# Mutating a nanobody against a Coniochaeta SMP domain-containing protein

## The starting design

The starting design is a 116-residue nanobody (VHH) that sets all three CDR loops against the helices and loops of its target, an SMP domain-containing protein from Coniochaeta, or possibly one domain of it. All structures and outcomes here come from computation, not measurement.

Target sequence: MASTKEALHNKAIAGEEISQQVVDELRQEETPEGAQQPPRGSTAAMAQSLHDKQQNLQHVVEEVTSKPESEFTQEDASKVMSAESRAMDGIRPPKGSTSAHVQSVATHNAQAQQQQEDGTAVAA

Starting nanobody: EVQLVESGGGLVQPGRSLTLSCAASGFIFVIRPMGWYRQAPGKQRELVAAILLKSTDYADSVKGRFTISRDNAKNSIYLQMNSLRPEDTALYYCAAERYVTSGLYWGQGTQVTVSS

Numbering runs sequentially along each chain, without an antibody scheme. In CDR1, Gly26 and Ile28 form backbone hydrogen bonds with target Glu17 and Gly15, respectively. Binder Val30 rests on target Gln58 and Val61, binder Ile31 meets target Leu57 and Thr98, and binder Arg32 bonds to the target backbone at Ala14 and Gly15.

CDR2 lies along target Thr65, Glu69 and His101. In CDR3, Tyr99 hydrogen-bonds to target Glu84, Val100 touches target Ile13, and Tyr105 bonds to target Glu16. Each mutant is made from the running best and compared with it.

## S55R

S55R in CDR2 is predicted to be neutral. Serine hydrogen-bonds to target Glu69 and His101, whereas arginine gives up those bonds and lies against His101. The new packing may offset the loss. The starting design remains the running best.

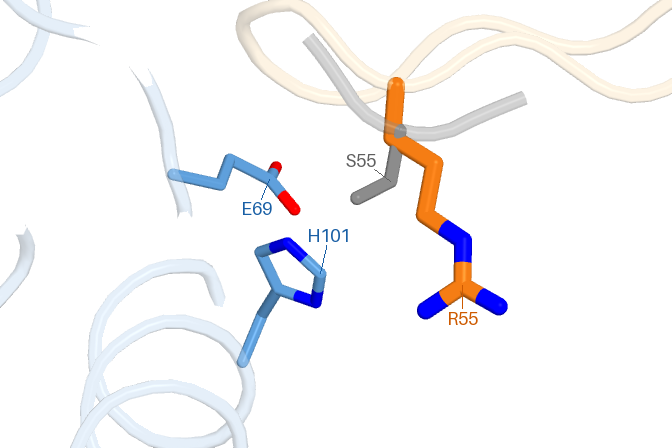
S55R beside target Glu69 and His101, with the old side chain in gray, the new one in orange and target residues in blue. Throughout, dashed lines are the polar contacts of just the one model drawn; the description keeps to bonds found in a majority of the models.

## I31L

The CDR1 mutant I31L is predicted to bind worse and is dropped. Leucine keeps the packing against target Leu57 and Thr98 and the backbone hydrogen bond to Thr98, while binder Tyr99 gains contact with target Ala14. These contacts do not explain the loss, though the site may prefer isoleucine's branching.

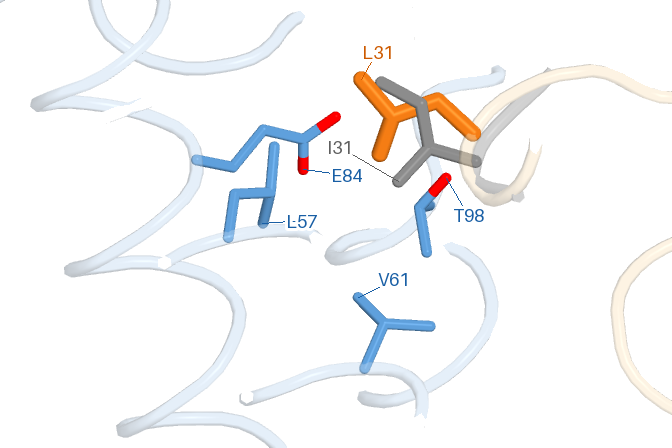
I31L among target Leu57, Val61, Glu84 and Thr98.

## R32S and V100F

Together, R32S in CDR1 and V100F in CDR3 are predicted to be beneficial. Serine loses arginine's bonds to the target backbone at Ala14 and Gly15. Phenylalanine keeps valine's contact with target Ile13 and extends to Ile91 and Pro94. Covering more of this nonpolar patch plausibly helps, but neither mutation is tested alone. Both are carried forward.

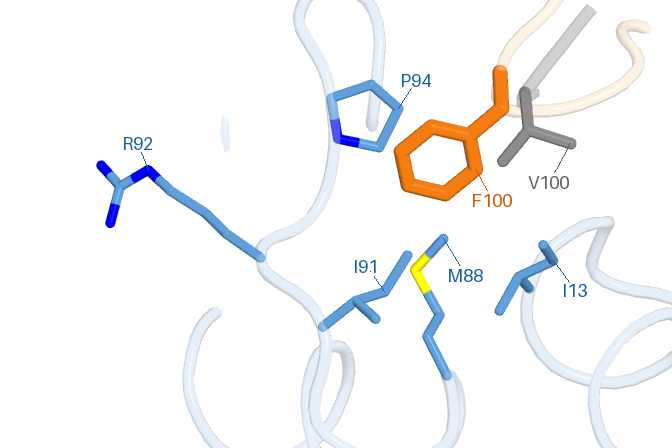
V100F with target Ile13, Met88, Ile91 and Pro94.

## L52F

L52F in CDR2 scores about level with the running best and is not kept. The ring retains leucine's contact with target His101 and adds Thr98. Elsewhere, binder Ser55 loses its bond to target His101, and binder Tyr99 trades packing on target Pro94 for a bond to Thr98. The gains and losses may cancel.

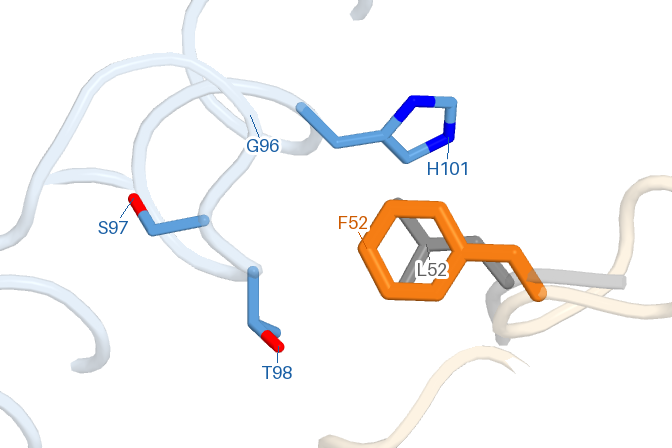
L52F near target Gly96, Ser97, Thr98 and His101.

## G26K and I31N

The CDR1 pair G26K and I31N is predicted to be strongly deleterious. Lysine only grazes target Glu17, to which glycine made a backbone hydrogen bond. Asparagine holds on to target Thr98 but loses Leu57, a poor partner for a polar amide. Either loss could be responsible, and the pair is discarded.

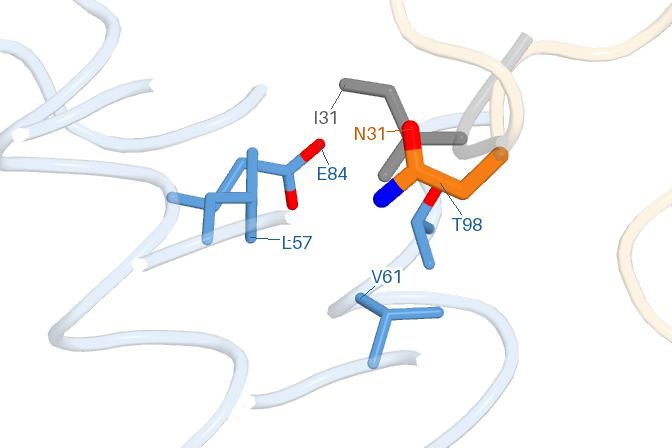
I31N with target Leu57, Val61, Glu84 and Thr98.

## F100L

With F100L in CDR3, the nanobody is more likely to bind, by the model. Leucine touches the same target residues as phenylalanine: Ile13, Ile91 and Pro94. Next door, binder Tyr99 gains packing against target Glu84 and leaves Ser97. The smaller side chain may cover the patch while letting its neighbor settle better. This mutant becomes the running best.

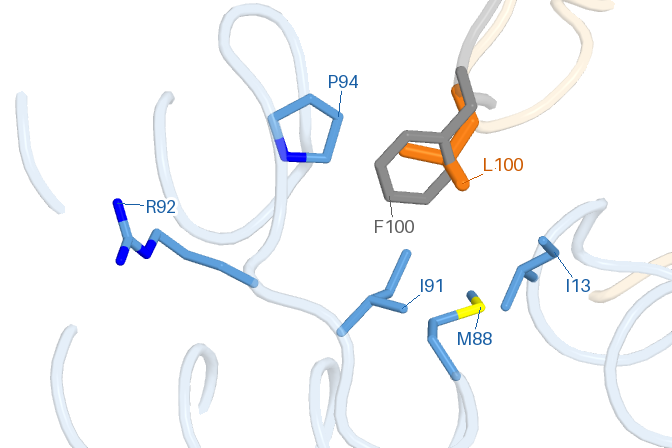
F100L beside target Ile13, Met88, Ile91 and Pro94.

## I31L and L52D

Combining I31L in CDR1 with L52D in CDR2 gives a mutant that scores below the running best. Binder Leu31 adds contact with target Glu84 but lacks the backbone bond to Thr98, and binder Asp52 loses leucine's hold on target His101. Binder Leu100 also slips off target Ile13. Since I31L was already unfavorable alone, the aspartate's share is unclear. Neither is kept.

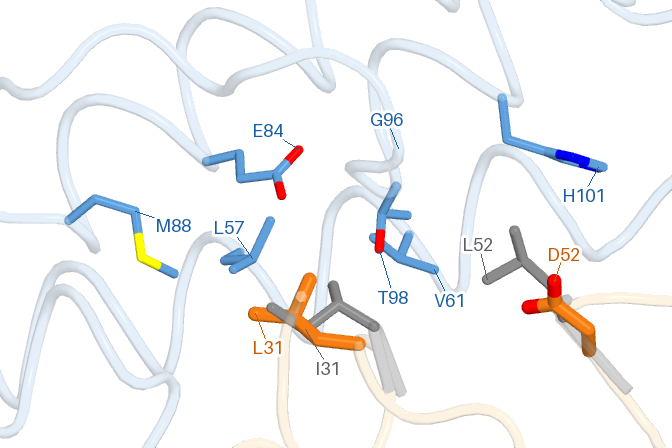
I31L and L52D with target Leu57, Glu84, Thr98 and His101.

## V30W and Y99F

V30W in CDR1 with Y99F in CDR3 is predicted to be severely damaging. Tryptophan keeps valine's contacts with target Gln58 and Val61 and reaches Leu57, which binder Ile28 now loses. Phenylalanine, lacking tyrosine's hydroxyl, cannot hydrogen-bond to target Glu84. Crowding in CDR1, the missing bond or both could account for the result. The running best stands.

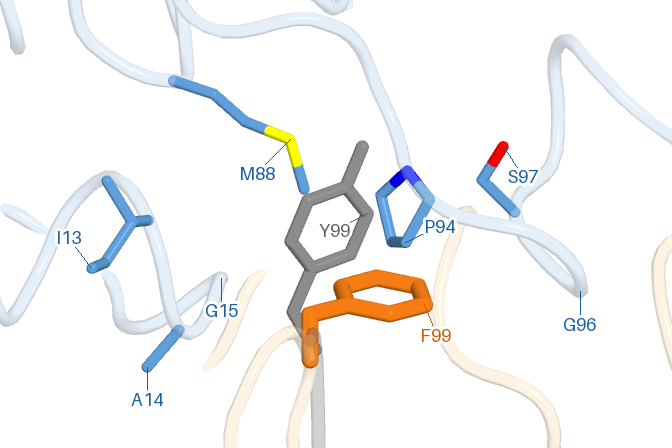
Y99F among target Ala14, Met88, Pro94 and Ser97.

## E97D and R98N

The CDR3 mutant carrying E97D and R98N is predicted to bind far worse and is set aside. Neither original residue has a stable target contact, and the shorter replacements merely brush target Gly96 and Ala14. Binder Tyr99 loses its packing against target Glu84. Direct contacts explain little here, so the original pair may support the loop's shape.

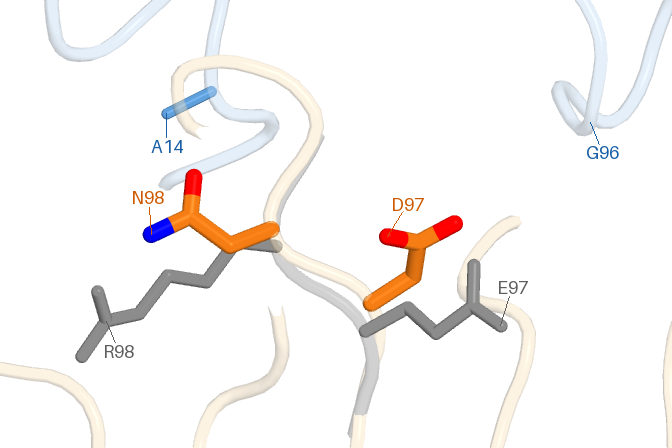
E97D and R98N near target Ala14 and Gly96.

## I31W and K54Y

I31W in CDR1 plus K54Y in CDR2 scores far below the running best. Tryptophan keeps isoleucine's partners, spreads to target Gly15 and Met88, and hydrogen-bonds to Glu84. Meanwhile binder Tyr99 loses that glutamate and binder Ile28 loses its packing on target Gly15, suggesting that the large ring displaces its neighbors. Binder Tyr54 keeps target Thr65 but drops lysine's contacts with Lys67 and Glu69. The two effects cannot be separated, and both mutations are dropped.

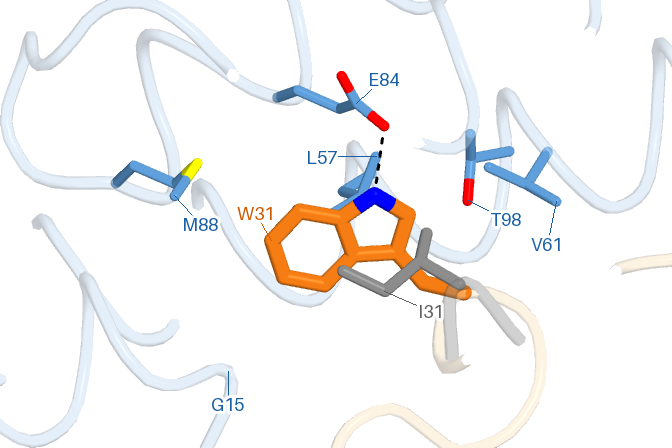
I31W with target Gly15, Leu57, Glu84, Met88 and Thr98.

## L52F and G103D

L52F in CDR2 together with G103D in CDR3 is predicted to be advantageous, and both enter the running best. Phenylalanine lies against target His101 as leucine did, and binder position 103 has no lasting target contact before or after. Elsewhere, binder Arg98 forms a salt bridge with target Glu16 and binder Val30 reaches target Glu62, while binder Ile31 loses its backbone bond to target Thr98.

L52F alone was neutral, which hints at an indirect role for the aspartate. That test had phenylalanine at binder position 100, however, so the credit stays with the pair.

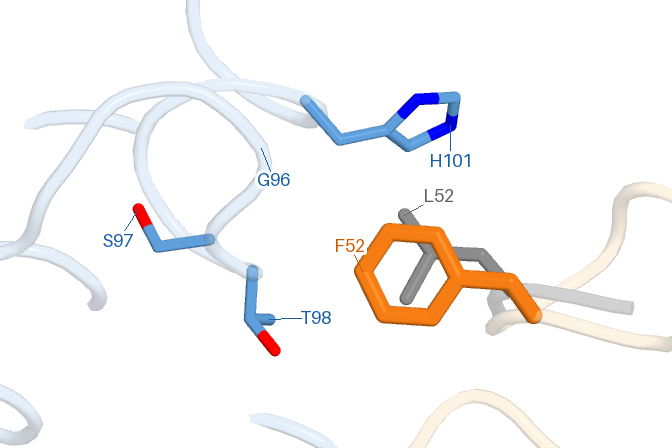
L52F beside target Gly96, Ser97, Thr98 and His101.

## R98I and L100N

By the model, R98I and L100N in CDR3 make the nanobody less likely to bind. Isoleucine cannot keep the salt bridge to target Glu16 and only skims Ala14. Asparagine replaces leucine's packing on target Ile13, Ile91 and Pro94 with a hydrogen bond to the Ile13 backbone, probably a poor exchange on a nonpolar surface. Either mutation may contribute, and neither is retained.

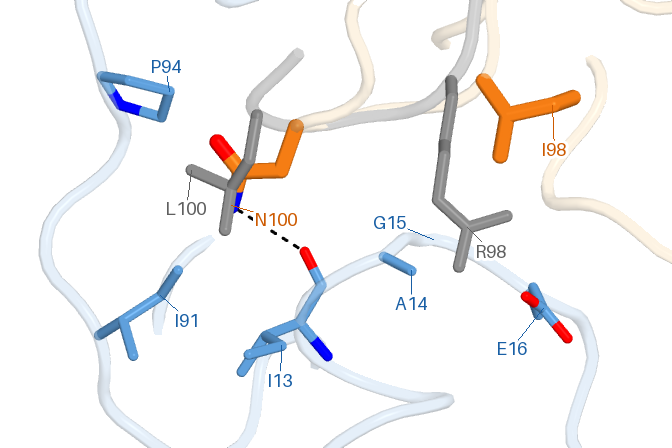
R98I and L100N with target Ile13, Ala14, Glu16, Ile91 and Pro94.

## I28H

I28H in CDR1 is predicted to be highly deleterious and is rejected. Isoleucine packs against target Gly15, Gln54 and Leu57 and pairs its backbone with Gly15, while histidine touches only Glu17 and Gln54. Binder Gly26 also loses its bond to target Glu17, and binder Ile31 leaves target Leu57. The more polar ring seems to unseat this stretch of the loop.

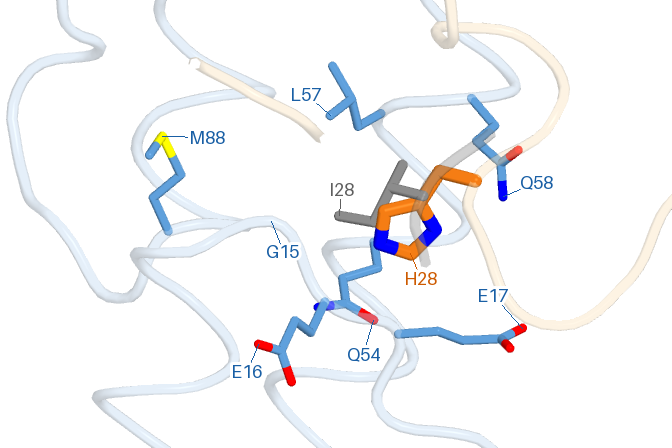
I28H among target Gly15, Glu17, Gln54 and Leu57.

## L53R and L100F

The mutant with L53R in CDR2 and L100F in CDR3 is predicted to bind worse. Arginine preserves leucine's contacts with target Thr98 and His101, but binder Phe52 loses target His101 and binder Lys54 loses target Thr65. Binder Phe100 misses target Ile13. The outcome fits the earlier preference for leucine at position 100, though arginine may add a cost. The running best is unchanged.

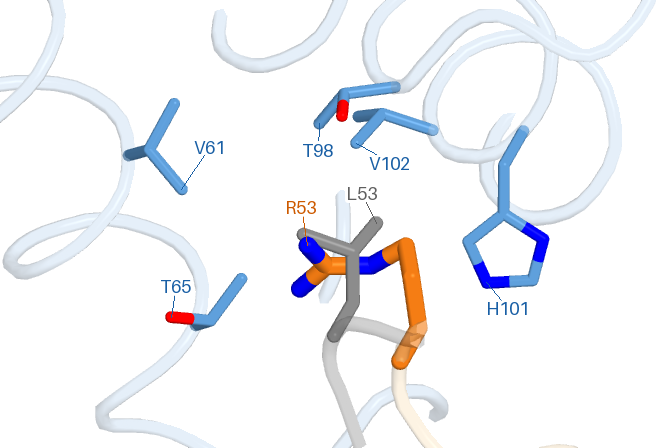
L53R near target Val61, Thr65, Thr98 and His101.

## I28R

I28R in CDR1 scores far below the running best and is discarded. Arginine hydrogen-bonds to the backbone of target Gly15 and lies against Glu17 and Gln54, but isoleucine's backbone pairing and contact with target Leu57 are gone. Binder Gly26 and Ile31 suffer the same losses as with histidine. Both results suggest that this site needs a compact, nonpolar side chain.

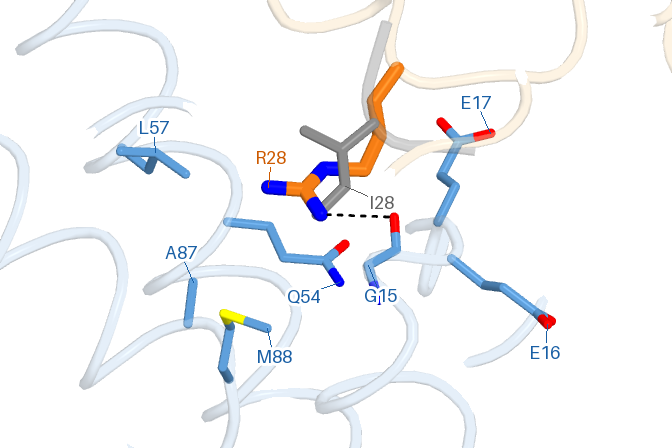
I28R with target Gly15, Glu17, Gln54 and Leu57.

## T101D

T101D in CDR3 is predicted to be tolerated, with no clear gain, and is not adopted. Neither threonine nor aspartate makes a persistent target contact. The salt bridge from binder Arg98 to target Glu16 disappears without evident cost, so it may contribute little.

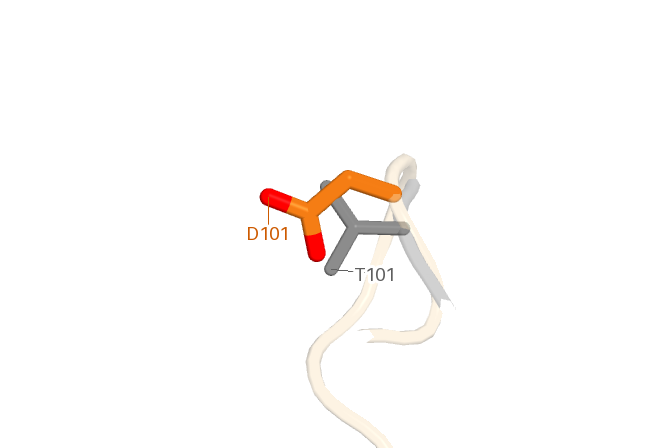
T101D, with no target residue close enough to be drawn.

## L53N and S55R

The CDR2 pair L53N and S55R is predicted to be neutral. Asparagine keeps target His101 but loses Thr98. Arginine replaces serine's hydrogen bond to target Glu69 with a salt bridge and leans on His101, while binder Phe52 shifts to target Gly96 and Ser97. Binder Arg98 again loses its salt bridge. CDR2 appears able to rearrange into a comparable fit, and the running best stays.

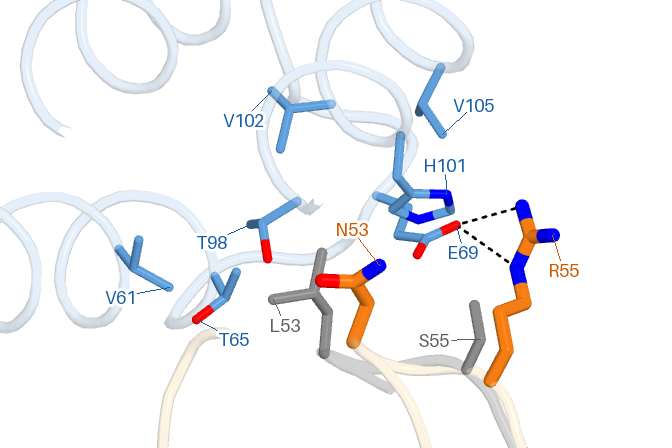
L53N and S55R beside target Thr65, Glu69, Thr98 and His101.

## S32I and F52L

S32I in CDR1 with F52L in CDR2 is predicted to be damaging and is not kept. Binder position 32 still has no stable target contact, and leucine meets target His101 as phenylalanine did. Elsewhere, binder Ile31 gains contacts, but binder Val30, Arg98 and Leu100 lose target Glu62, Glu16 and Pro94, respectively. The mutated residues' own contacts do not explain the result, which may be indirect.

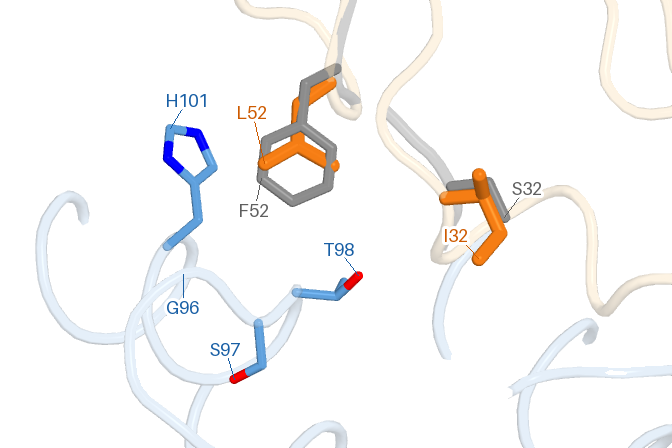
S32I and F52L with target Gly96, Ser97, Thr98 and His101.

## The final design

The overall best comes from the L52F and G103D mutant and carries R32S, L52F, V100L and G103D relative to the start. It is predicted to bind far better than the starting design, and its interface is modelled with confidence.

Final nanobody: EVQLVESGGGLVQPGRSLTLSCAASGFIFVISPMGWYRQAPGKQRELVAAIFLKSTDYADSVKGRFTISRDNAKNSIYLQMNSLRPEDTALYYCAAERYLTSDLYWGQGTQVTVSS

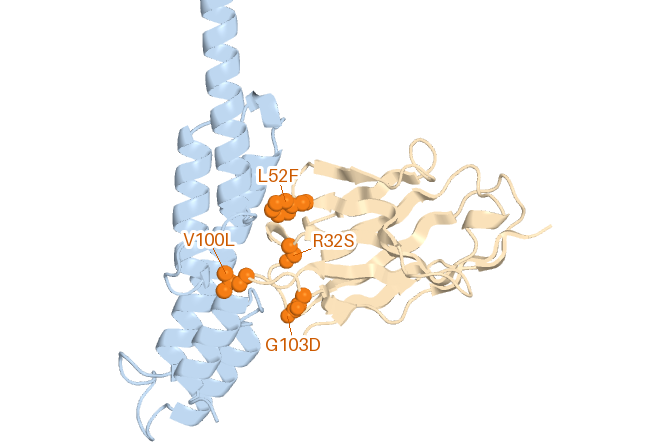
The whole final complex, with the target in pale blue, the binder in pale orange and side chains that differ from the start as orange spheres.

## What this target wants from a binder

In CDR1, the predictions favor isoleucine at positions 28 and 31, both against target Leu57, with backbone bonds from binder Gly26 and Ile28 to the target's Gly15–Glu17 loop. In CDR3, they favor a medium-sized aliphatic residue at position 100, where leucine outscores phenylalanine on target Ile13, Ile91 and Pro94. Binder Tyr99 and its bond to target Glu84 also look worth preserving, although that evidence comes from double mutants.

CDR2 appears more adaptable. The best predicted arrangement sets Phe52 and Leu53 against target His101 and the polar Lys54 and Ser55 toward target Glu69, but some alternatives score similarly. Binder Ser32 and Asp103 are favored only as members of pairs, and neither has a stable target contact.

The predictions argue against histidine or arginine at binder position 28 and even leucine at 31. Less directly, paired mutations warn against tryptophan at 30 or 31, asparagine at 31 or 100, and shortening binder Glu97 and Arg98 together. Extra contacts from a larger side chain are not predicted to help when neighboring residues lose their hold on target Leu57 or Glu84.